Editing a nanobody against a putative signal transducing protein from Flavobacteriaceae

The starting design was a 116-residue nanobody (VHH) that had no reliable modelled position on its target, a putative signal transducing protein from Flavobacteriaceae, or possibly one domain of it. All structures and binding effects here were computational predictions, with no experimental measurements used. Residues were numbered sequentially along each chain, without an antibody numbering scheme.

Target sequence: MEEYIRVYTGSGILINRLASLLKENDSRFIIKDEKESARLAGFGTTGDSVELHILNTDLEGAKNIIENFTKEIGK

Starting nanobody: QVQLQESGGGLVQAGGSLRLSCVASGRPVSTFTNVWFRQAPGKERKFVAAIEDDETEYAESVKGRFTISRDNAKNTVHLQMNSLKPEDTAVYYCHSFSGEDLGDYWGKGTQVTVSS

Trial 1 made the edit A50G in the binder's CDR2, where Ala50 had no contacts that could be assigned. Predicted affinity rose, and the edit was carried forward. The nanobody now took a defined pose, with Gly50 grazing the target's helical Ile13. Removing the methyl group may have let the helix approach more closely.

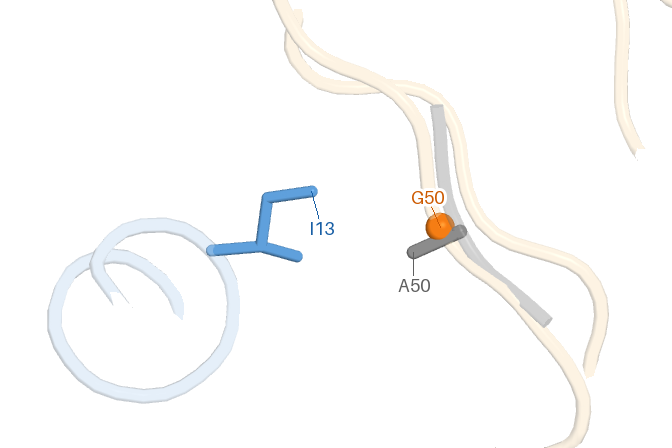
A50G near target Ile13, with the old side chain in gray, the new one in orange and target residues in blue. In every panel, a dashed line is a polar contact in that particular model; the text counts only contacts that most of the models share.

Trial 2 tried G50I/E57H in CDR2. Beside Gly50's light contact, Glu57 had rested against target Ser11, Ile13 and Leu14, close to the like-charged Asp48. Computed binding went down sharply, and the pair was dropped. No dependable pose remained. Isoleucine may have crowded the helix, though histidine could also have disturbed the packing at 57.

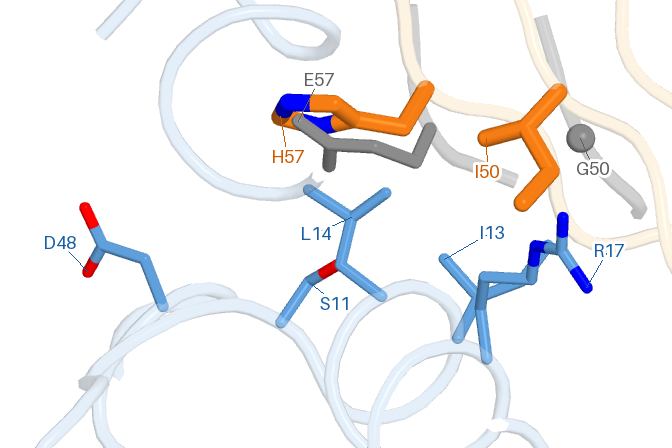
G50I/E57H with target Ser11, Ile13, Leu14, Arg17 and Asp48.

Trial 3 made D104S in CDR3, replacing an aspartate that lay near another negative charge, target Glu24. The modelled interface deteriorated badly, so Asp104 stayed. The pose became uncertain, which the removal of an apparent repulsion did not explain.

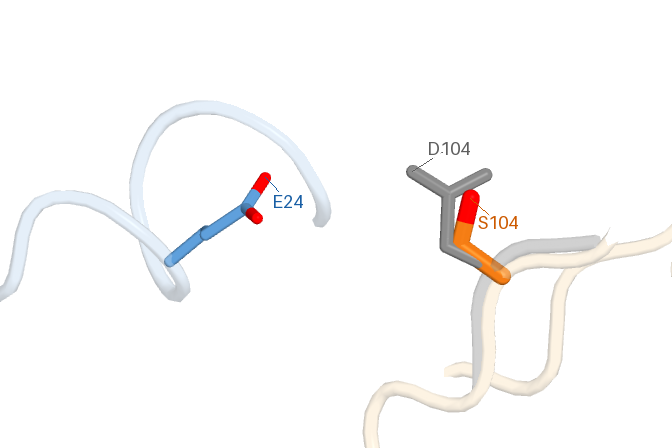
D104S laid onto the earlier design's pose, near target Glu24.

Trial 4 replaced the same aspartate near Glu24 with an aromatic residue, D104F. This was predicted to weaken binding greatly and was discarded. Again the nanobody had no settled placement. With both a small and a large replacement failing, Asp104 may have been supporting this version of the loop.

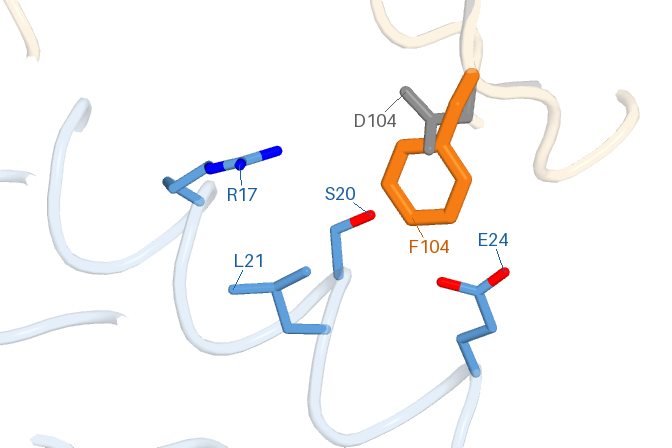
D104F laid onto the earlier design's pose, near target Arg17, Ser20, Leu21 and Glu24.

Trial 5 tested F97H in CDR3, where Phe97 lay across the target's helical Asn16, Arg17 and Ser20. Predicted affinity fell steeply, leaving the running best unchanged. The pose was lost, perhaps because the more polar ring was costly to bury against the helix.

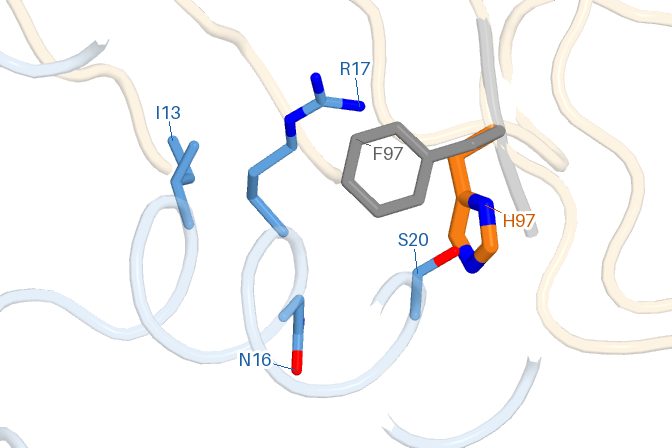
F97H laid onto the earlier design's pose, with target Ile13, Asn16, Arg17 and Ser20.

Trial 6 exchanged that phenylalanine, against Asn16, Arg17 and Ser20, through F97L. The modelled interface improved, and the variant became the running best. Leu97 packed against Asn16 and Ser20. New hydrogen bonds joined binder Thr33 to Asn16, and the backbones of binder Asp101 and Leu102 to Lys23 and Ser20, respectively. Bonds from binder His95 to Arg17 and from the Gly99 backbone to Lys23 disappeared, as did Glu57's packing on Ser11. A smaller but still nonpolar side chain probably let the loops settle more favorably.

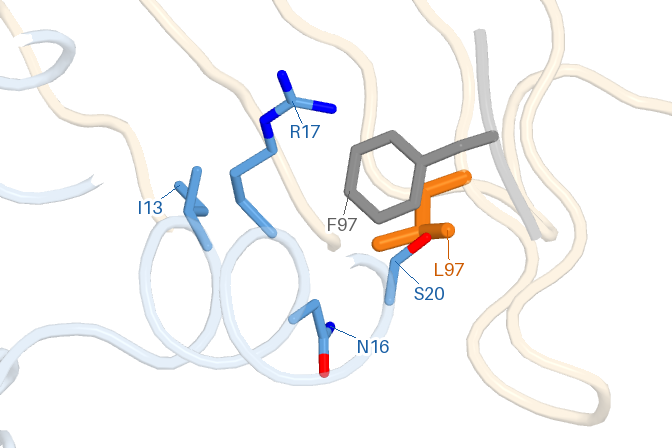
F97L with target Ile13, Asn16, Arg17 and Ser20.

Trial 7 combined V35I/E52Q. Val35 in CDR1 had only brushed target Ile13, while Glu52 in CDR2 packed against it and hydrogen-bonded to Asn16. Computed binding went up, and both edits were kept. Ile35 now packed properly on Ile13, and Gln52 preserved the glutamate's contacts without its charge. Binder His95 regained its bond to Arg17, Leu97 shifted from Ser20 to Arg17, and Leu102 lost its backbone bond to Ser20. Fuller cover of Ile13 and a neutral partner for Asn16 were both plausible benefits, but neither was tested alone.

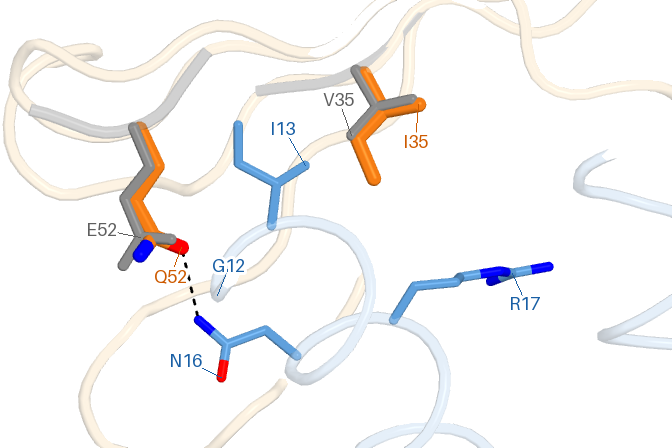
V35I/E52Q with target Gly12, Ile13, Asn16 and Arg17.

Trial 8 made L97A, shortening the side chain that rested on target Asn16 and Arg17. A large fall in predicted affinity followed, and Leu97 was retained. Alanine made no lasting contact, and binder His95 lost its bond to Arg17. A methyl group was apparently too short to reach the helix.

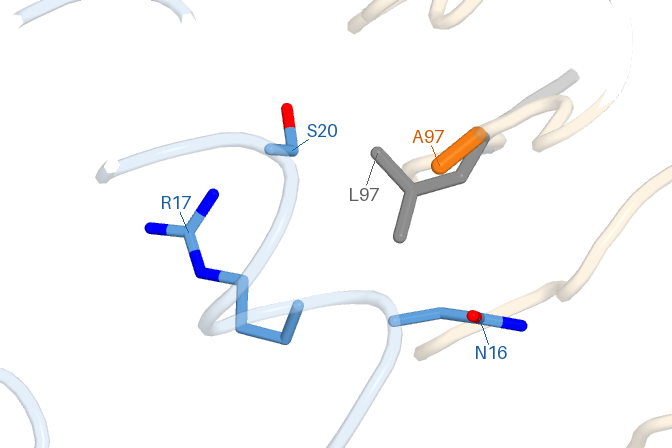
L97A with target Asn16, Arg17 and Ser20.

Trial 9 introduced G99F at a CDR3 glycine that had no persistent target contact. Computed binding stayed about level, and the edit was not adopted. Phe99 reached target Ala19, but binder Leu102 came away from Ala19 and Ser20, so one contact seemed to have been traded for others.

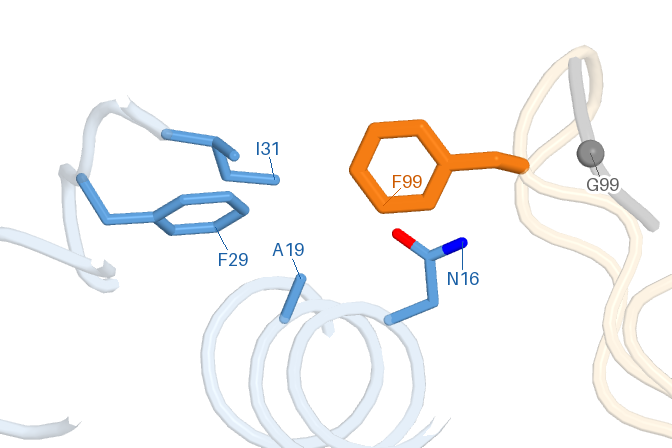
G99F with target Asn16, Ala19, Phe29 and Ile31.

Trial 10 tested L102R in CDR3, where the leucine lay against target Ala19, Ser20 and Lys23. Predicted affinity hardly moved, and the running best stood. Arg102 found no steady partner and binder Asp101 lost its backbone bond to Lys23, while His95 gained packing on Arg17. That gain may have compensated, or the leucine may have contributed little at this stage.

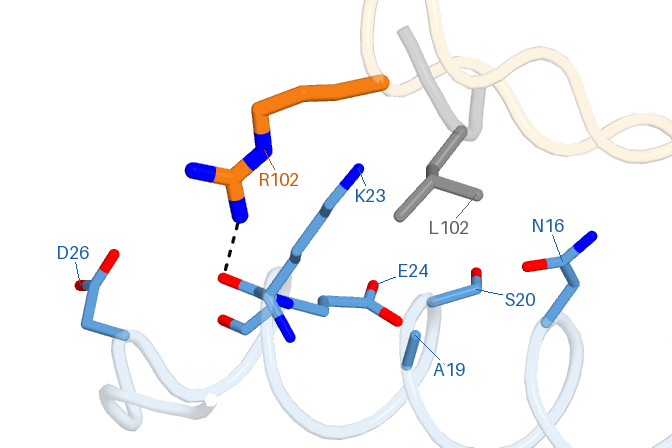
L102R with target Asn16, Ala19, Ser20, Lys23, Glu24 and Asp26.

Trial 11 applied T33V/E55N/L97Y/D101Y. Thr33 in CDR1 had packed on target Ile13 and bonded to Asn16, and Glu55 in CDR2 had formed a salt bridge with Lys35. Leu97 had rested on Asn16 and Arg17, and Asp101's backbone had bonded to Lys23. The set was predicted to weaken binding and was rejected. Val33 touched Ile13 and Asn16 but lacked the bonding hydroxyl, Asn55 merely grazed Ile13, Tyr97 lay on Ser20, and Tyr101 had no stable contact. Binder Leu102 also left Ala19 and Ser20, though Glu57 gained Ile13. The lost polar links may have mattered, but no single edit could be blamed.

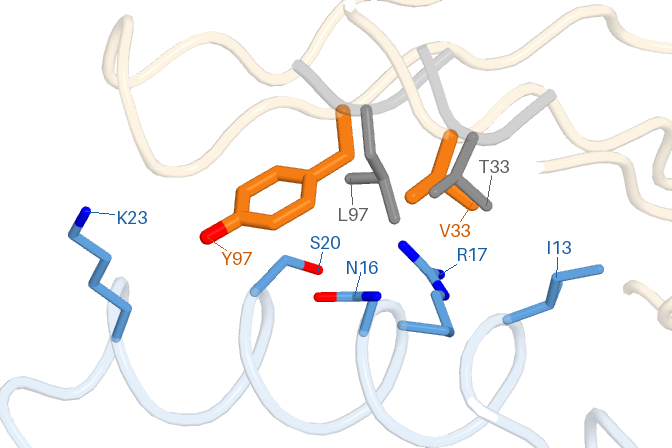
T33V/L97Y, part of the set, with target Ile13, Asn16, Arg17, Ser20 and Lys23.

Trial 12 applied I35F/E55N/T56I/L102S. Ile35 had packed on target Ile13, Glu55 had paired with Lys35, Thr56 in CDR2 had skimmed Ile13, and Leu102 had covered Ala19, Ser20 and Lys23. The modelled interface was about as good as before, and none of the edits was kept. Phe35 reached both Ile13 and Arg17, while Asn55 and Ile56 only brushed Ile13. Ser102 hydrogen-bonded to Lys23 as binder Asp101 let go of it, and Leu97 added Ser20. Gains may have offset losses, and the salt bridge was apparently dispensable in this combination.

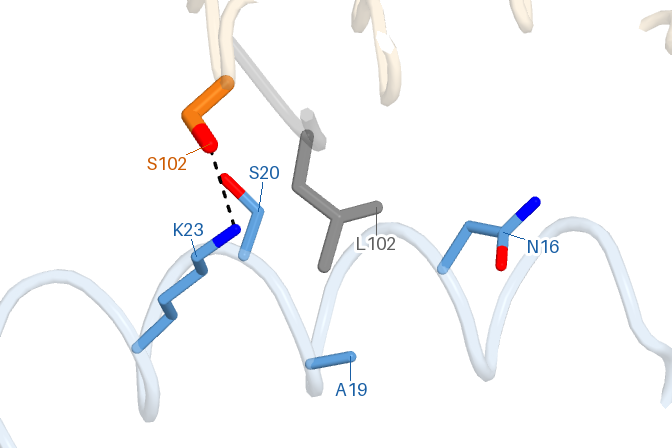
L102S, one edit of the set, with target Asn16, Ala19, Ser20 and Lys23.

Trial 13 made S98K at a CDR3 serine with no regular target contact. Computed binding was essentially unchanged, and Ser98 remained. The lysine found no partner either, probably leaving its charge in solvent.

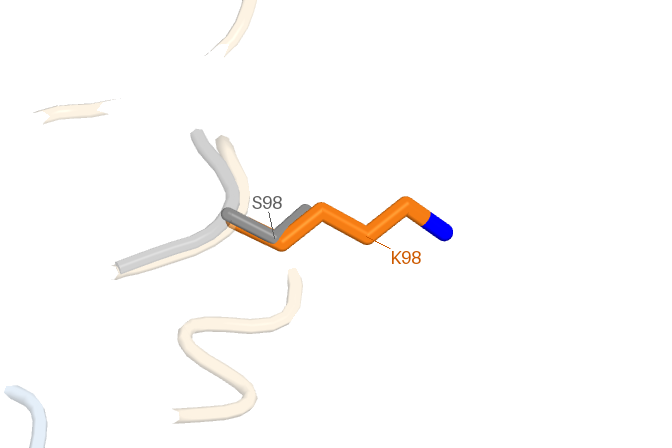
S98K, with no target residue close enough to be drawn.

Trial 14 paired G50D/E57D. Gly50 had been just touching target Ile13, and Glu57 had lain on Leu14 near Asp48. Predicted affinity dropped a long way, and the pair was set aside. No reliable pose emerged. A carboxylate beside nonpolar Ile13 could have been costly, as could a shorter side chain at 57 that kept the negative charge.

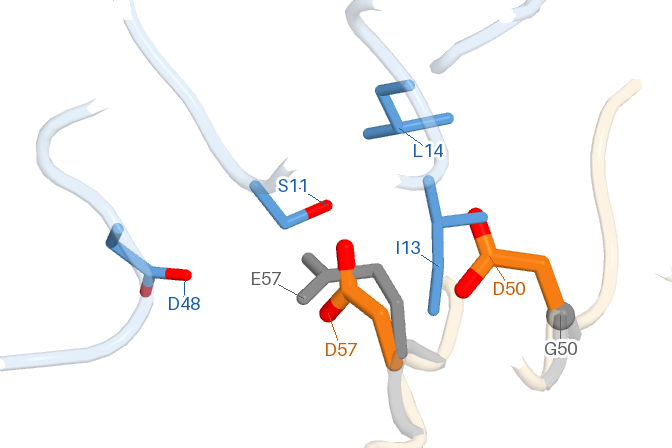
G50D/E57D laid onto the earlier design's pose, with target Ser11, Ile13, Leu14 and Asp48.

Trial 15 changed only that glutamate, on Leu14 and near Asp48, with E57P. The modelled interface deteriorated markedly, so Glu57 was kept. Pro57 packed on target Ser11 and Ile13 instead of Leu14, and binder Leu102 regained its backbone bond to Ser20. Losing Leu14 or constraining the backbone may have outweighed any relief of charge repulsion.

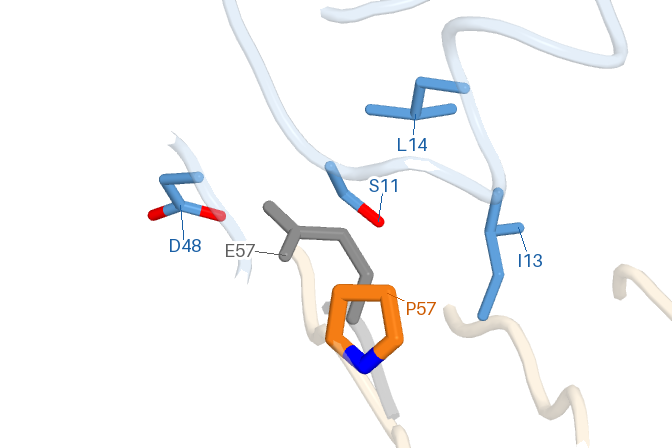
E57P with target Ser11, Ile13, Leu14 and Asp48.

Trial 16 altered CDR3 with G99F/E100D/G103S/D104S. Gly99, Glu100 and Gly103 had no sustained target contacts, and Asp104 sat near target Glu24. The combination was predicted to strengthen binding and became the running best. Of the new residues, only Ser104 met the target, lightly, at Ser20 and Glu24. Binder Leu97 gained Ser20, and Leu102 gave up Lys23 for packing on Asn16 and a backbone bond to Ser20. Alone on earlier designs, G99F had been neutral and D104S very unfavorable. The benefit therefore seemed to depend on context, perhaps a reshaped loop in which removing the charge could help.

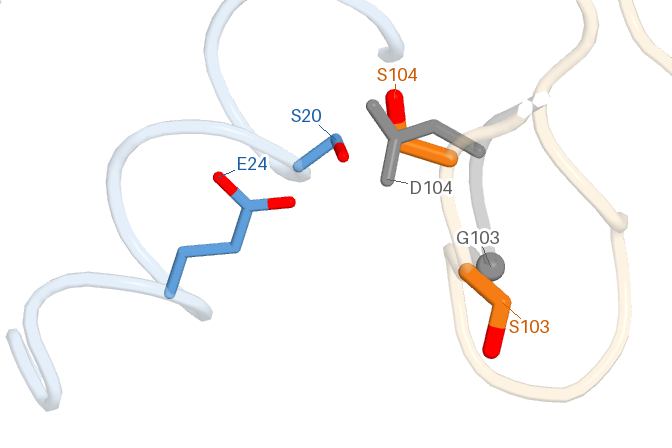
G103S/D104S, part of the set, with target Ser20 and Glu24.

Trial 17 tried G50W/E57D/L102V/S104V. Gly50 had grazed target Ile13, and Glu57 had rested on Leu14 near Asp48. Leu102 had covered Asn16, Ala19 and Ser20, with its backbone bonded to Ser20, and Ser104 had brushed Ser20 and Glu24. Computed binding went down heavily, and the set was discarded. The pose could no longer be assigned. Tryptophan in a space suited to glycine was a likely cause, though the other edits may have contributed.

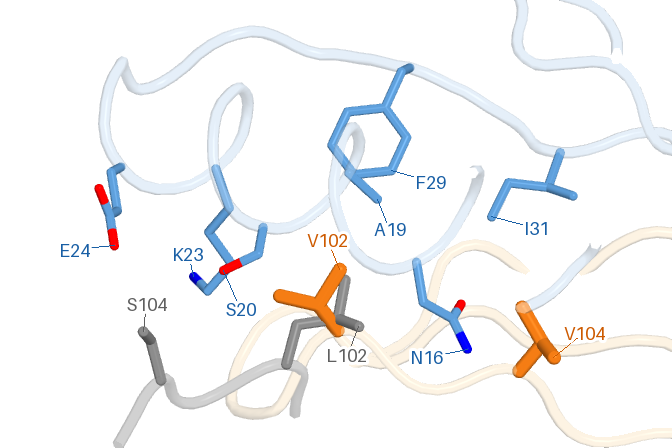
L102V/S104V, part of the set, with target Asn16, Ala19, Ser20, Lys23 and Glu24.

Trial 18 combined T31D/L102R. Thr31 in CDR1 had no steady contact, whereas Leu102 lay on target Asn16, Ala19 and Ser20 and bonded to Ser20. Predicted affinity fell, and the running best held. Asp31 stayed clear of the target. Arg102 formed a salt bridge with Asp26 but lay against the like-charged Lys23, and binder Phe99 gained Ala19, Lys23 and Phe29. Meanwhile binder Thr33 lost its bond to Asn16, Ile35 left Ile13, and Leu97 left Ser20. Since L102R had earlier been neutral, the cost may have come from the changed loop or from Asp31, with new outer contacts failing to replace central ones.

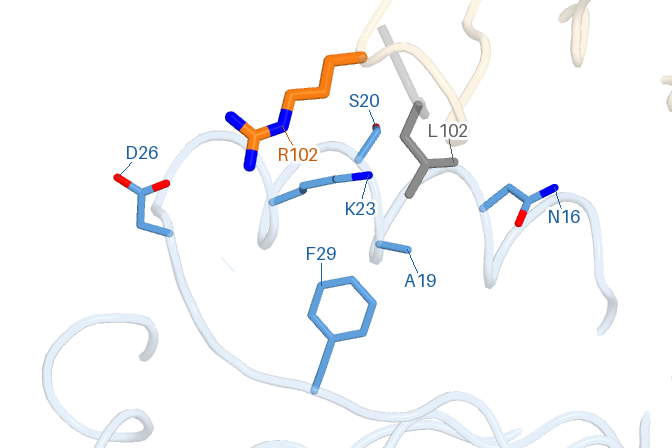
L102R, one edit of the pair, with target Asn16, Ala19, Ser20, Lys23, Asp26 and Phe29.

Trial 19 applied T33V/I35F/L102N/S104L. Thr33 and Ile35 had packed on target Ile13, with Thr33 also bonded to Asn16. Leu102 had held Asn16, Ala19 and Ser20, and Ser104 had skimmed Ser20 and Glu24. The modelled interface deteriorated greatly, and the edits were dropped. Phe35 packed on Ile13 and Arg17, and binder Glu57 gained Ile13. However, Val33 only grazed Ile13 and Asn16, Asn102 grazed Lys23, and Leu104 grazed Ser20, Leu21 and Glu24. Binder Asp101 also lost its bond to Lys23. Together the edits probably loosened the hold along the helix.

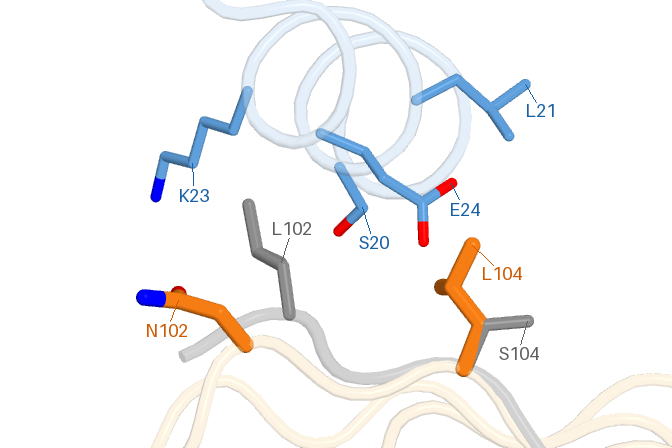
L102N/S104L, with the old binder laid onto the new pose, near target Ser20, Leu21, Lys23 and Glu24.

The best design overall came from trial 16 and carried V35I/A50G/E52Q/F97L/G99F/E100D/G103S/D104S. Its predicted binding was far stronger than that of the start, and its modelled interface was confident.

Final nanobody: QVQLQESGGGLVQAGGSLRLSCVASGRPVSTFTNIWFRQAPGKERKFVAGIQDDETEYAESVKGRFTISRDNAKNTVHLQMNSLKPEDTAVYYCHSLSFDDLSSYWGKGTQVTVSS

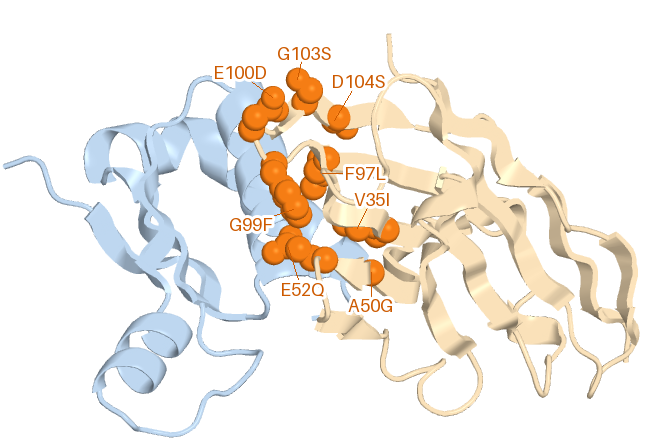
The whole final complex, with the target in pale blue, the binder in pale orange and side chains that differ from the start as orange spheres.

The predictions favored a binder fitted closely along the target's helical face from Ile13 to Lys23. Around Ile13 they favored glycine at binder position 50 and packing from Thr33, Ile35 and Gln52, with the threonine hydroxyl and glutamine amide bonding to Asn16. Position 97 did best with a medium-sized nonpolar leucine against Asn16, Arg17 and Ser20, alongside His95 bonded to Arg17. Leu102 added packing, although it was replaceable before CDR3 was altered, and the backbone at 101 and 102 bonded to Lys23 and Ser20. Glu57 was favored on Leu14 despite nearby Asp48, while Glu55's salt bridge to target Lys35 seemed less essential.

The binder's framework also took part, though it was never edited. Phe37 packed on Arg17 and Glu72, Lys46 packed on Glu72 and bonded to the backbone of Lys71, and Phe47 covered Leu14 and Ile73 while sharing a backbone hydrogen bond with Glu72.

The predictions argued against alanine or histidine at 97, proline at 57, and probably any added bulk at 50, although the larger residues there always came with other edits. They favored serine at 104 only in the company of other changes, and gave no reason to remove a like charge or add an outer salt bridge at the expense of the fit along the helix.